Side-chain changes in a minibinder against a Tepidibacillus acetyltransferase

The site on this Tepidibacillus acetyltransferase posed a problem of mixed chemistry. It was rich in acidic side chains, but these lay among basic groups, aromatic rings and exposed backbone, so a binder had to accommodate both charges while covering nonpolar surface. All structures and binding outcomes described here were predicted computationally, and none was measured.

Target sequence: MQKLIYKLVTNQQELKDAFSIREVVFIDEQQVPKELEMDEYDNTATHFIVYDDKRPVATARMREYHDPSTVKIERVAVLKDERGKGIGKKLMTFIEQEALKMGFKTLRLNAQRHAETFYKDLGYMTISEAFDEAGIEHVTMEKKS

Starting binder, 78 residues: RDRRLYRAVARWARENSGRFEVLEADERNHVFAFRLNDGNLLKVVIRGGKLYRRAADPYPEALRIMREIRAAFDRAAQ

Computed backbone of the complex, before any changes:
Amino acid sequence: MQKLIYKLVTNQQELKDAFSIREVVFIDEQQVPKELEMDEYDNTATHFIVYDDKRPVATARMREYHDPSTVKIERVAVLKDERGKGIGKKLMTFIEQEALKMGFKTLRLNAQRHAETFYKDLGYMTISEAFDEAGIEHVTMEKKS
Amino acid sequence: RDRRLYRAVARWARENSGRFEVLEADERNHVFAFRLNDGNLLKVVIRGGKLYRRAADPYPEALRIMREIRAAFDRAAQ
């Protein structure tokens, strides 16, 4: 059995792989307009990728948010055929460890309403009312270290 | 019809022009991009009779603007 590799994106091929996962999950599956999915923050964010051998299976990004101690985690996606295997939890754990290494103390994200419990189980707390974003209901969630 | 819905949001945007800068108003693709006064970016797409909105930072003023855009859209969709 092959071991999954969780890593920072460090080259253009890995970035292309991250974007291809976002296209499949957000644009194709969730029907998010591409004009909303890709944005200027993709050029400056820290990107994450998960490989099963050579196959990219999950991605996320994070960026500085409001102040230098807070990071926003965004675009968390796991390929449909790889869900239910704990990949999302392990990816989030990896991102949080990297954020702490970089000096961030507060982690923010906007969770799709159906994923709220997943993030609560990871120690995030809901801090907003529900709002519509890209056609899907979300809540803002936060975890302090 | 997406064009009618687009025009309703465009009218709302003109009536509220002091709250943001319009970076894009694409009548062909029914897309708006607004720069809010705090520098926040808000994008709006109308497609298939549906309204899609995303703010780079969904804090209170952005959320208020998003709700107002929804209301203008909904009135035109009735």
């Amino acid at each position: 059995m092959q071991k999954l590799i969780y890593k920072l994106v460090t080259n253009q091929q890995e970035l292309k792989d991250a974007f291809s996962i976002r296209e499949v999950v957000f644009i194709d599956e969730q029907q998010v307009p591409k004009e909303l999915e890709m944005d200027e923050y993709d050029n400056t964010a820290t990107h994450f990728i998960v490989y099963d051998d050579k196959r990219p299976v999950a991605t996320a990004r994070m960026r500085e948010y409001h102040d230098p101690s807070t990071v926003k985690i965004e675009r968390v996606a796991v390929l449909k055929d790889e869900r239910g295997k704990g990949i999302g939890k392990k990816l989030m754990t990896f991102i949080e460890q990297e954020a702490l290494k970089m000096g961030f103390k507060t982690l923010r994200l906007n969770a799709q309403r159906h994923a709220e419990t997943f993030y609560k189980d990871l120690g995030y707390m809901t801090i907003s009312e529900a709002f519509d974003e890209a056609g899907i209901e979300h809540v803002t969630m936060e975890k302090k270290s | 019809r997406d064009r009618r819905l687009y025009r309703a949001v465009a009218r709302w945007a003109r009536e509220n022009s002091g709250r943001f800068e319009v970076l894009e108003a694409d009548e062909r693709n029914h897309v708006f991009a607004f720069r809010l006064n705090d520098g926040n970016l808000l994008k709006v797409v109308i497609r298939g009779g549906k309204l899609y909105r995303r703010a780079a930072d969904p804090y209170p003023e952005a959320l208020r603007i998003m709700r107002e855009i929804r209301a203008a859209f909904d009135r035109a969709a009735q």

Each step was compared with the baseline, the best design up to that point. All changes were made in the binder.

Step 1. With L23E and R53M in place, the binder was predicted to outperform the starting design. Position 53, in the fourth strand, gave up a salt bridge to target Asp132 but kept its backbone hydrogen bond to Ala134. Position 23, in the first strand, made no lasting contact in either form. The salt bridge thus appeared dispensable, although the contacts did not explain the gain. Both changes entered the baseline.

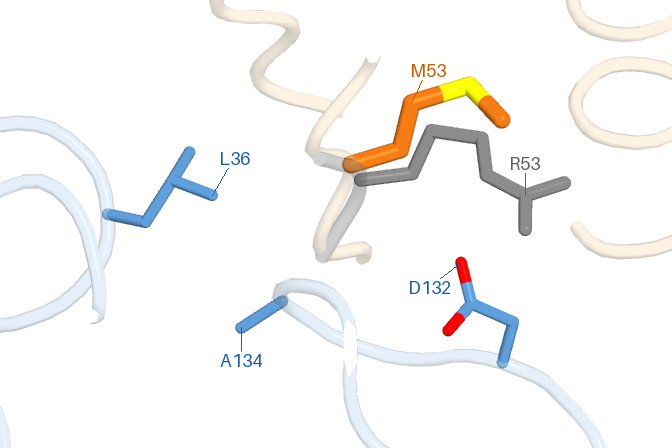
R53M near target Leu36, Asp132 and Ala134, with the old side chain in gray, the new one in orange and target residues in blue. In every panel, a dashed line is a polar contact in that particular model; the text follows the consensus of the predictions, so the two can differ.

Step 2. When introduced together, L41N and D57S impaired predicted binding. Loop residue Asp57 had formed a salt bridge with target Arg63 and a hydrogen bond with Tyr65, whereas serine, shorter and uncharged, only rested against Tyr65. Binder Tyr59 also lost its packing on His66. Strand position 41 remained peripheral, so the loop was the likelier source of the loss. Neither change was kept.

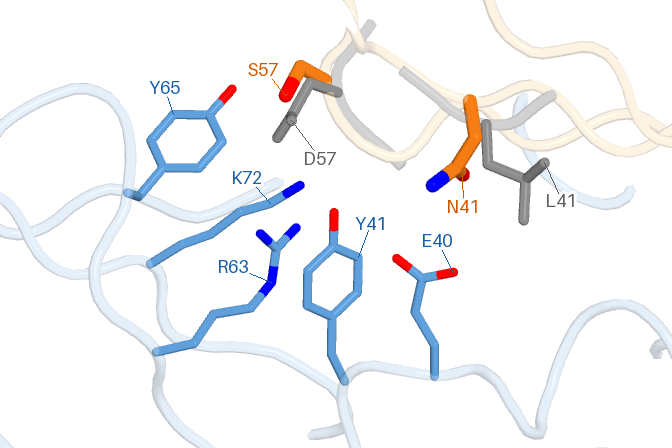
D57S and L41N with target Glu40, Tyr41, Arg63, Tyr65 and Lys72.

Step 3. With E21R and Y59D, the modelled complex seemed more tightly bound. Loop residue Tyr59 had packed against and hydrogen-bonded to target His66, while aspartate made no persistent contact. Position 21, in the first strand, was away from the target before and after. The contacts offered no explanation for the improvement, and both changes were carried forward.

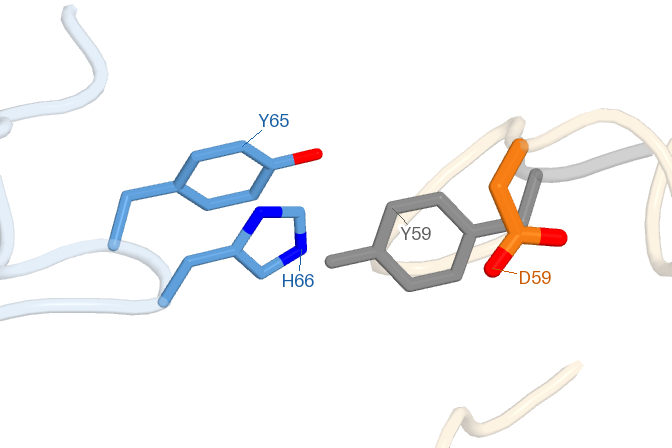
Y59D beside target Tyr65 and His66.

Step 4. Carrying M53I and A55G, the binder was predicted to underperform the baseline. In the fourth strand, Ile53 preserved the backbone bond to target Ala134 and Gly55 added one to Glu133, but binder Asp57 lost a hydrogen bond to His66. Glycine's flexibility may have loosened the adjoining loop. The pair was discarded.

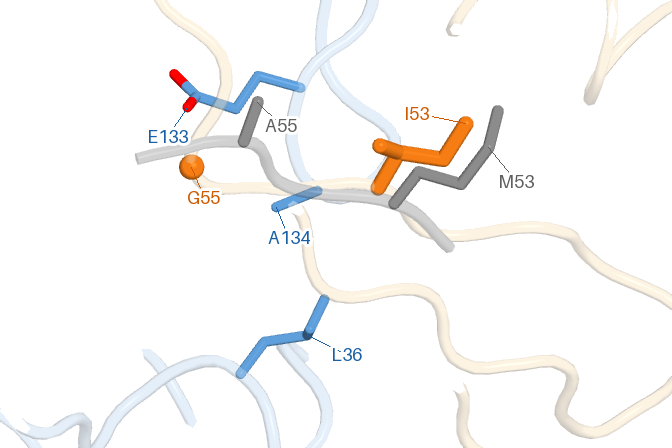
M53I and A55G with target Leu36, Glu133 and Ala134.

Step 5. R35F and R70K together weakened computed binding. Arg35 in the second strand had formed a salt bridge with target Glu40, and Arg70 in the second helix one with Asp132. Neither replacement held a contact, although binder Lys43 gained packing on Leu36. Lysine conserved the charge but perhaps lacked the reach of arginine. The baseline was retained.

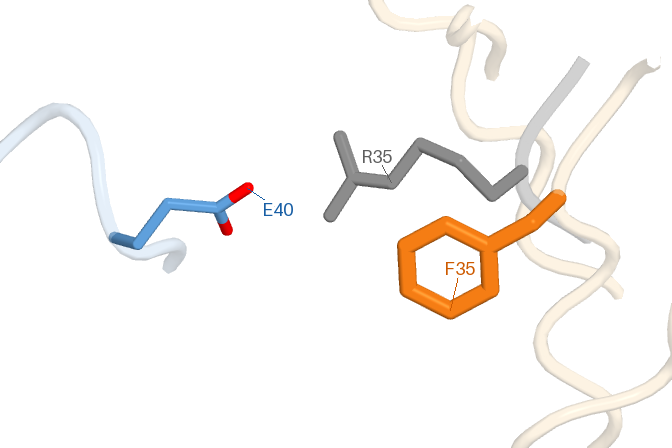
R35F opposite target Glu40.

Step 6. With F32L and A56S, the predicted complex seemed about as tightly bound as before. Strand position 32 stayed out of contact. In the loop, Ser56 kept alanine's packing on target Tyr41 and its backbone bond to Arg63, but not that to Lys72. Binder Lys43 exchanged a hydrogen bond to the Glu35 backbone for packing on Leu36. Neither change was adopted.

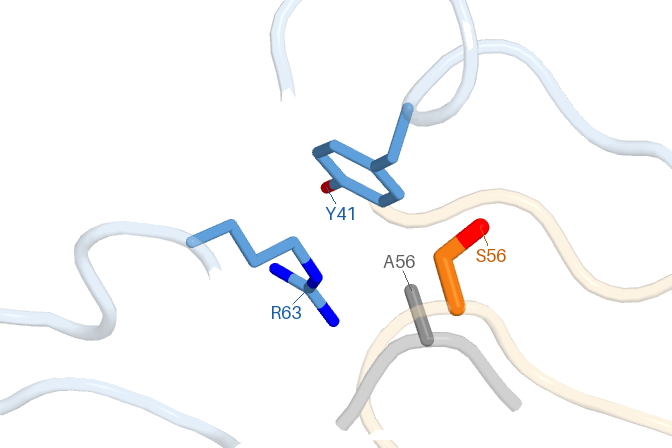
A56S with target Tyr41 and Arg63.

Step 7. With R7E and A56S in place, the binder roughly matched the baseline in predicted binding. The charge reversal in the first helix lay outside the interface, and this time Ser56 reproduced all of alanine's contacts with target Tyr41, Arg63 and Lys72. A small hydroxyl group appeared to be tolerated without benefit, and the baseline stood.

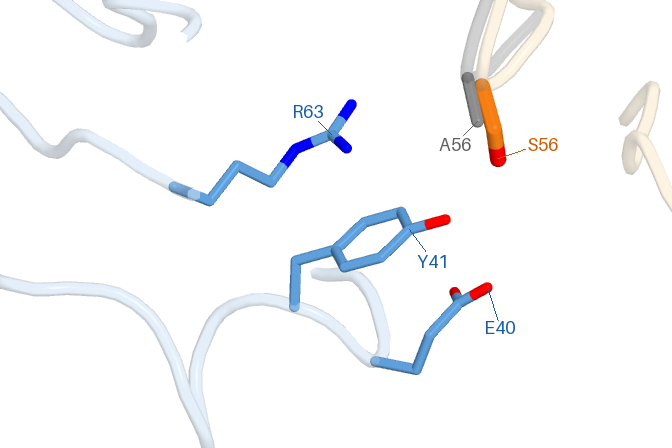
A56S with target Glu40, Tyr41 and Arg63.

Step 8. Introducing R47A and A56R impaired predicted binding. Shortening Arg47, in the third strand, removed its salt bridge to target Glu35. Arg56 packed on Asp39 and Tyr41 and paired with Glu40, but binder Arg35 lost that same partner. The backbone bonds from position 56 to Arg63 and Lys72 also disappeared. The new ion pair probably only replaced an existing one, and both changes were dropped.

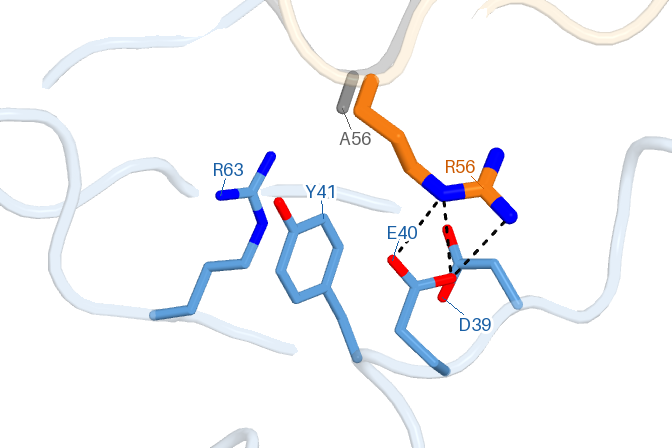
A56R with target Asp39, Glu40, Tyr41 and Arg63.

Step 9. With R35E and R54H, the modelled complex seemed much more loosely bound. Arg54, in the fourth strand, had hydrogen-bonded to the backbone of target Leu36 and formed a salt bridge with Glu37. Histidine, shorter and largely neutral, kept only the packing on Leu36 and Glu133. The charge reversal at binder position 35 also abolished the bridge to Glu40, so either change could have contributed. Neither was kept.

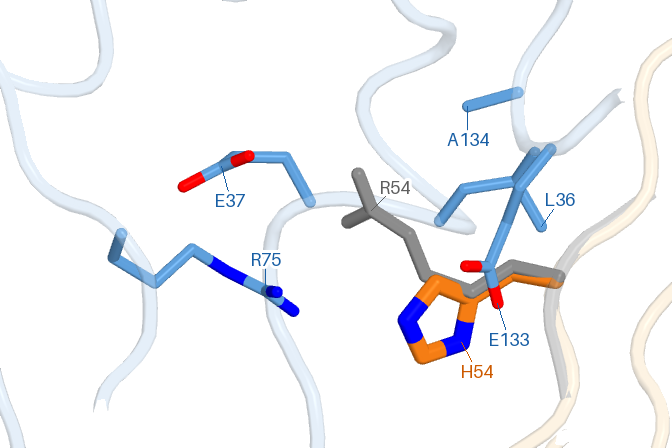
R54H among target Leu36, Glu37, Arg75, Glu133 and Ala134.

Step 10. Bearing A56E and P58M, the binder was predicted to outperform the baseline. Pro58 had packed on target Phe131, and the longer, flexible methionine extended this loop contact to Glu133. Glu56 retained the Tyr41 packing and the backbone bond to Arg63, but lost that to Lys72 and lay near the like charge of Glu40. Binder Arg35 lost its bridge to Glu40, while Lys43 gained packing on Leu36. Broader nonpolar contact plausibly outweighed the electrostatic costs. This design became the baseline.

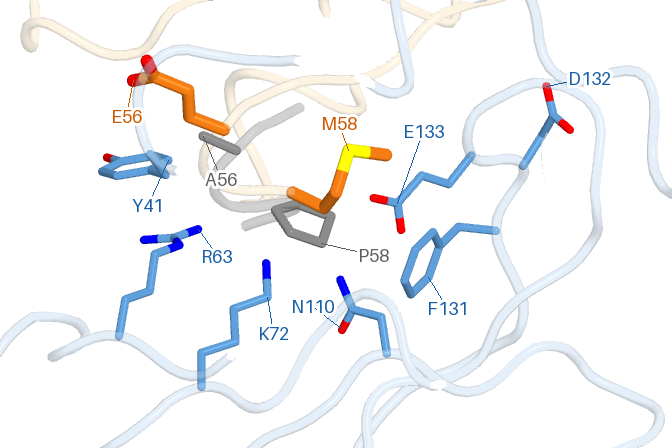
A56E and P58M with target Tyr41, Arg63, Lys72, Phe131 and Glu133.

Step 11. When combined, R54K and D57F severely impaired predicted binding. Lys54 still packed on target Leu36 and Glu133 and remained near the like charge of Arg75, but lost the bond to the Leu36 backbone and the salt bridges to Glu37 and Glu133. Phe57 lay against Tyr65 and His66 without aspartate's hydrogen bonds to them. Charge and bulk seemed poor substitutes for precise polar geometry, and the pair was rejected.

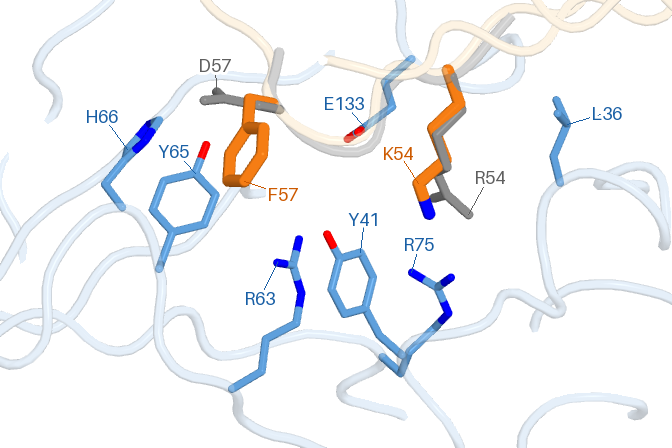
R54K and D57F with target Leu36, Tyr65, His66, Arg75 and Glu133.

Step 12. With F32L and M58P, the computed complex seemed more loosely bound. Restored proline packed on target Phe131 but no longer on Glu133. Because F32L made no contact and had been part of a neutral pair in step 6, the result pointed to methionine as the useful change in step 10. The baseline kept Phe32 and Met58.

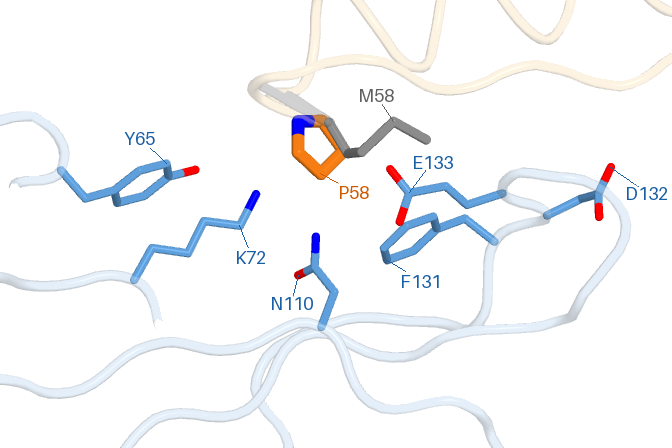
M58P with target Lys72, Asn110, Phe131 and Glu133.

Step 13. With D57G and M58G in place, the binder was predicted to fall far below the baseline. The glycines only grazed the target, giving up the hydrogen bonds to Tyr65 and His66 and the packing on Phe131 and Glu133. Binder Arg54 also lost its bridge to Glu133. Gains elsewhere, including the return of the bridge from binder Arg35 to Glu40, did not compensate for a stripped and presumably more mobile loop. Both changes were discarded.

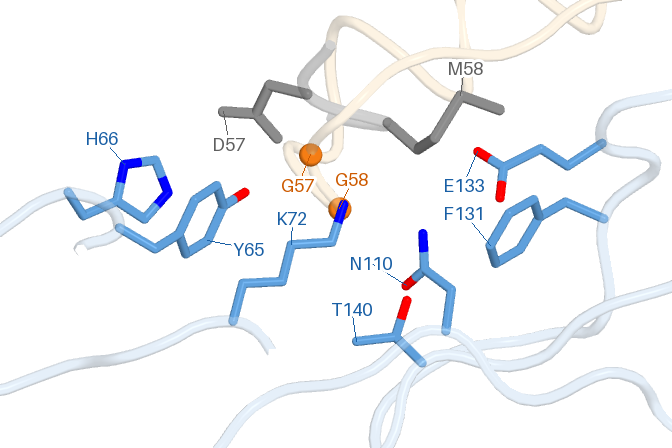
D57G and M58G with target Tyr65, His66, Lys72, Phe131 and Glu133.

Step 14. The changes K43S and R70Y reduced predicted binding. Lys43, in the third strand, had reached the backbone of target Glu35 and packed on Leu36, whereas serine made only marginal contact with Leu36. Tyr70 replaced the salt bridge to Asp132 with a hydrogen bond. Long, basic side chains seemed better suited to these positions, although their effects were not separated. The baseline was unchanged.

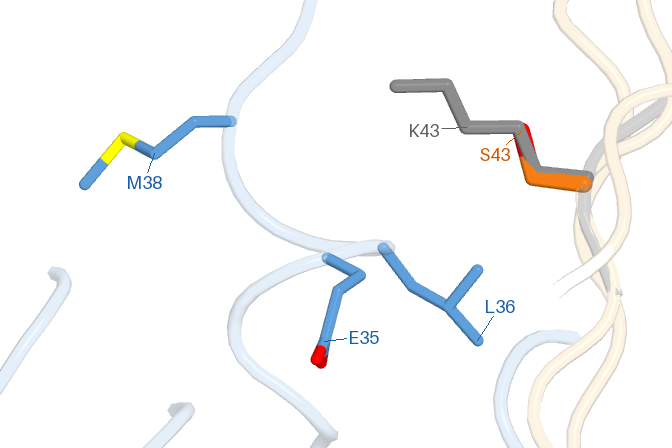
K43S near target Glu35, Leu36 and Met38.

Step 15. With K43H and M58H, the modelled complex seemed far more loosely bound. His43 packed on target Leu36 but lost the bond to the Glu35 backbone. His58 kept the packing on Phe131 and Glu133 and added hydrogen bonds to Asn110 and Glu133. The contacts alone did not account for so large a loss; burying a rigid, polar ring in place of methionine may have been costly. Neither change was retained.

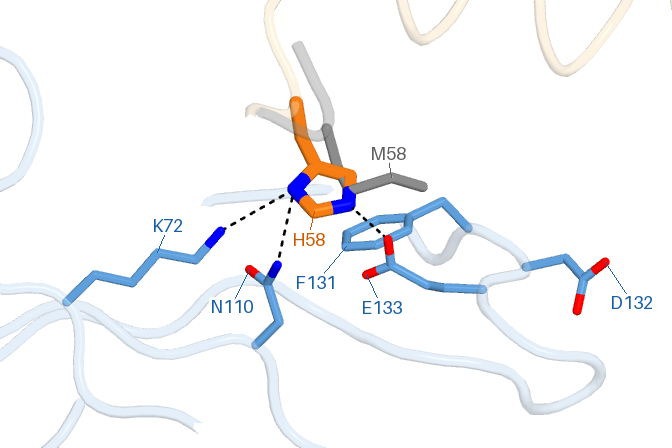
M58H with target Lys72, Asn110, Phe131 and Glu133.

Step 16. Given V31K and E56D, the binder approximately matched the baseline in predicted binding. Asp56 behaved like glutamate toward target Glu40, Tyr41 and Arg63. In the second strand, Lys31 only brushed Glu35, on which valine had packed, and formed no salt bridge. Binder Lys43 lost its bond to the Glu35 backbone without evident net cost. The changes were not adopted.

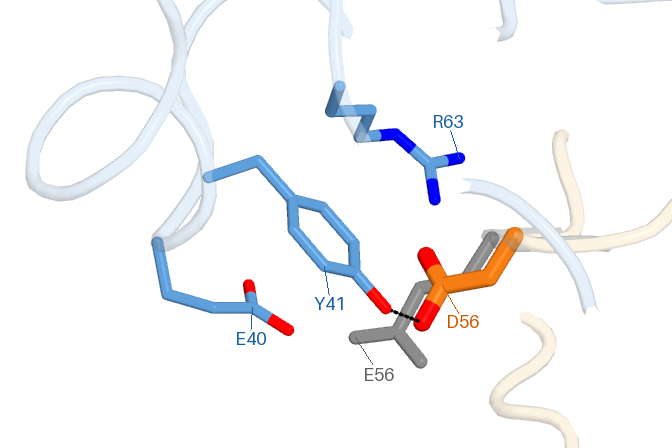
E56D with target Glu40, Tyr41 and Arg63.

Step 17. Introduced together, E56A and M66Q had no clear effect on predicted binding. Ala56 removed the like-charge pairing with target Glu40 and regained the backbone bond to Lys72, and binder Arg35 again bridged to Glu40. Gln66, in the second helix, hydrogen-bonded to the backbone of Asp132, a residue that methionine had only grazed. Against this, binder Lys43 and Met58 lost packing on Leu36 and Glu133, respectively. Glu56 therefore appeared inessential, but the baseline stood.

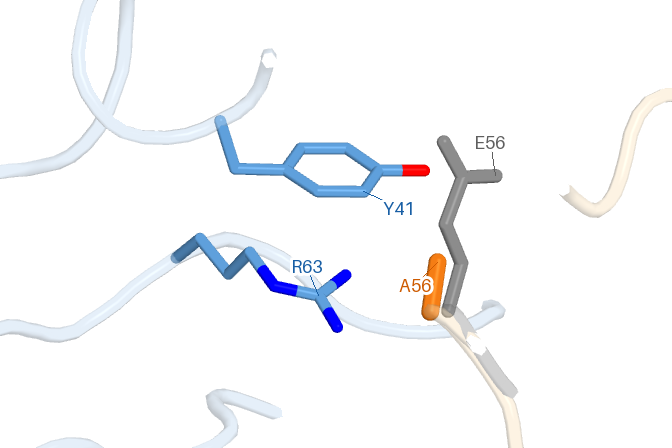
E56A with target Tyr41 and Arg63.

Step 18. With R54K and D57L, the predicted complex seemed much more loosely bound. Lysine again made none of arginine's polar contacts with target Leu36, Glu37 and Glu133. Leu57, similar to aspartate in shape but nonpolar, packed only on Tyr65, and binder Glu56 lost its backbone bond to Arg63. The loss of polar contacts at both sites was the likely cause, and the pair was set aside.

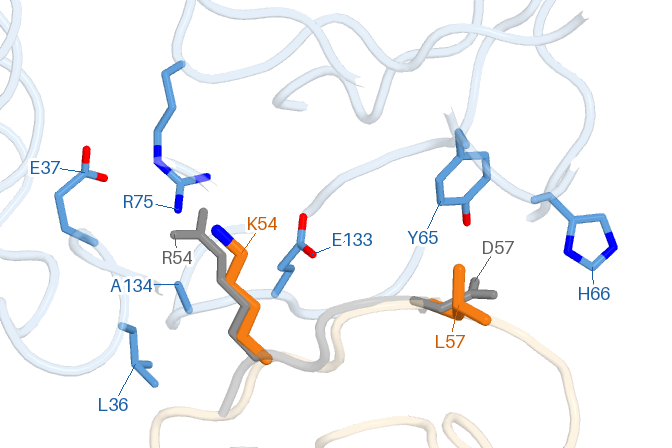
R54K and D57L with target Leu36, Glu37, Tyr65, His66 and Glu133.

Step 19. With R54I and D57I in place, the binder was predicted to underperform the baseline by a wide margin. Ile54 packed on target Leu36 and Glu133, and Ile57 on Tyr65, but neither side chain could form hydrogen bonds. Binder Val31 lost its packing on Glu35, and Glu56 its bond to Arg63. Removing the positive charge near Arg75 evidently did not offset these losses. Neither change was kept.

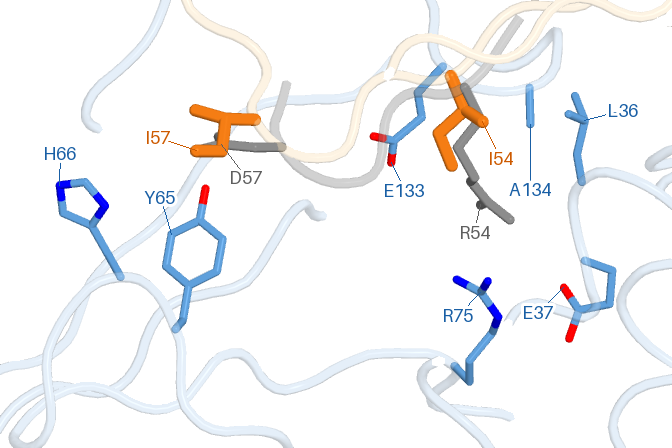
R54I and D57I with target Leu36, Glu37, Tyr65, His66, Arg75 and Glu133.

The best design overall was that of step 10, carrying E21R, L23E, R53M, A56E, P58M and Y59D. It was predicted to bind far better than the starting design, and its interface was modelled with confidence.

Final binder: RDRRLYRAVARWARENSGRFRVEEADERNHVFAFRLNDGNLLKVVIRGGKLYMRAEDMDPEALRIMREIRAAFDRAAQ

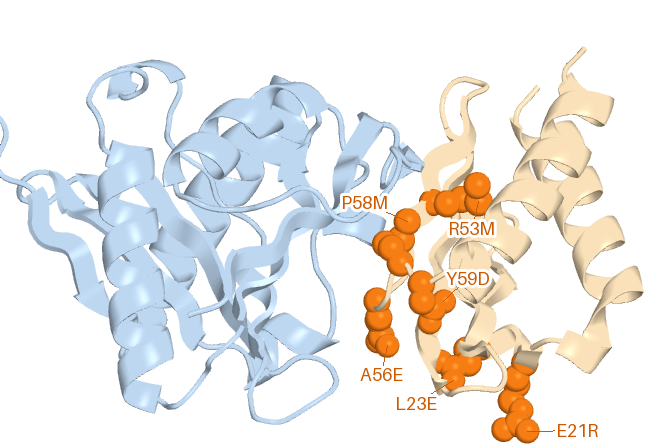
The final complex, with the target in pale blue, the binder in pale orange and side chains that differ from the start as orange spheres.

Since changes were always made in pairs, preferences at single positions remained inferences. The predictions favored an interface centered on the binder's fourth strand and the following loop. Arginine was preferred at 54, where it engaged target Leu36, Glu37 and Glu133, and aspartate at 57, where it hydrogen-bonded to Tyr65 and His66. Every design that replaced either fared worse. Position 58 favored flexible, nonpolar methionine against Phe131. Position 53 bonded to Ala134 through its backbone and needed no charge, while position 56 accepted alanine, serine, aspartate or glutamate beside Tyr41.

Around this core, the favored design kept long, basic side chains at binder positions 43, 47 and 70, facing target Glu35 and Asp132. Binder Val31, Val45, Tyr52 and Leu63 supplied packing, left largely untested, around Pro33, Glu35, Leu36, Phe131 and Gly135. The predictions argued against glycine at 55, 57 or 58, against histidine or proline at 58, against arginine at 56, and against treating lysine or nonpolar bulk as a substitute for well-placed arginine and aspartate side chains.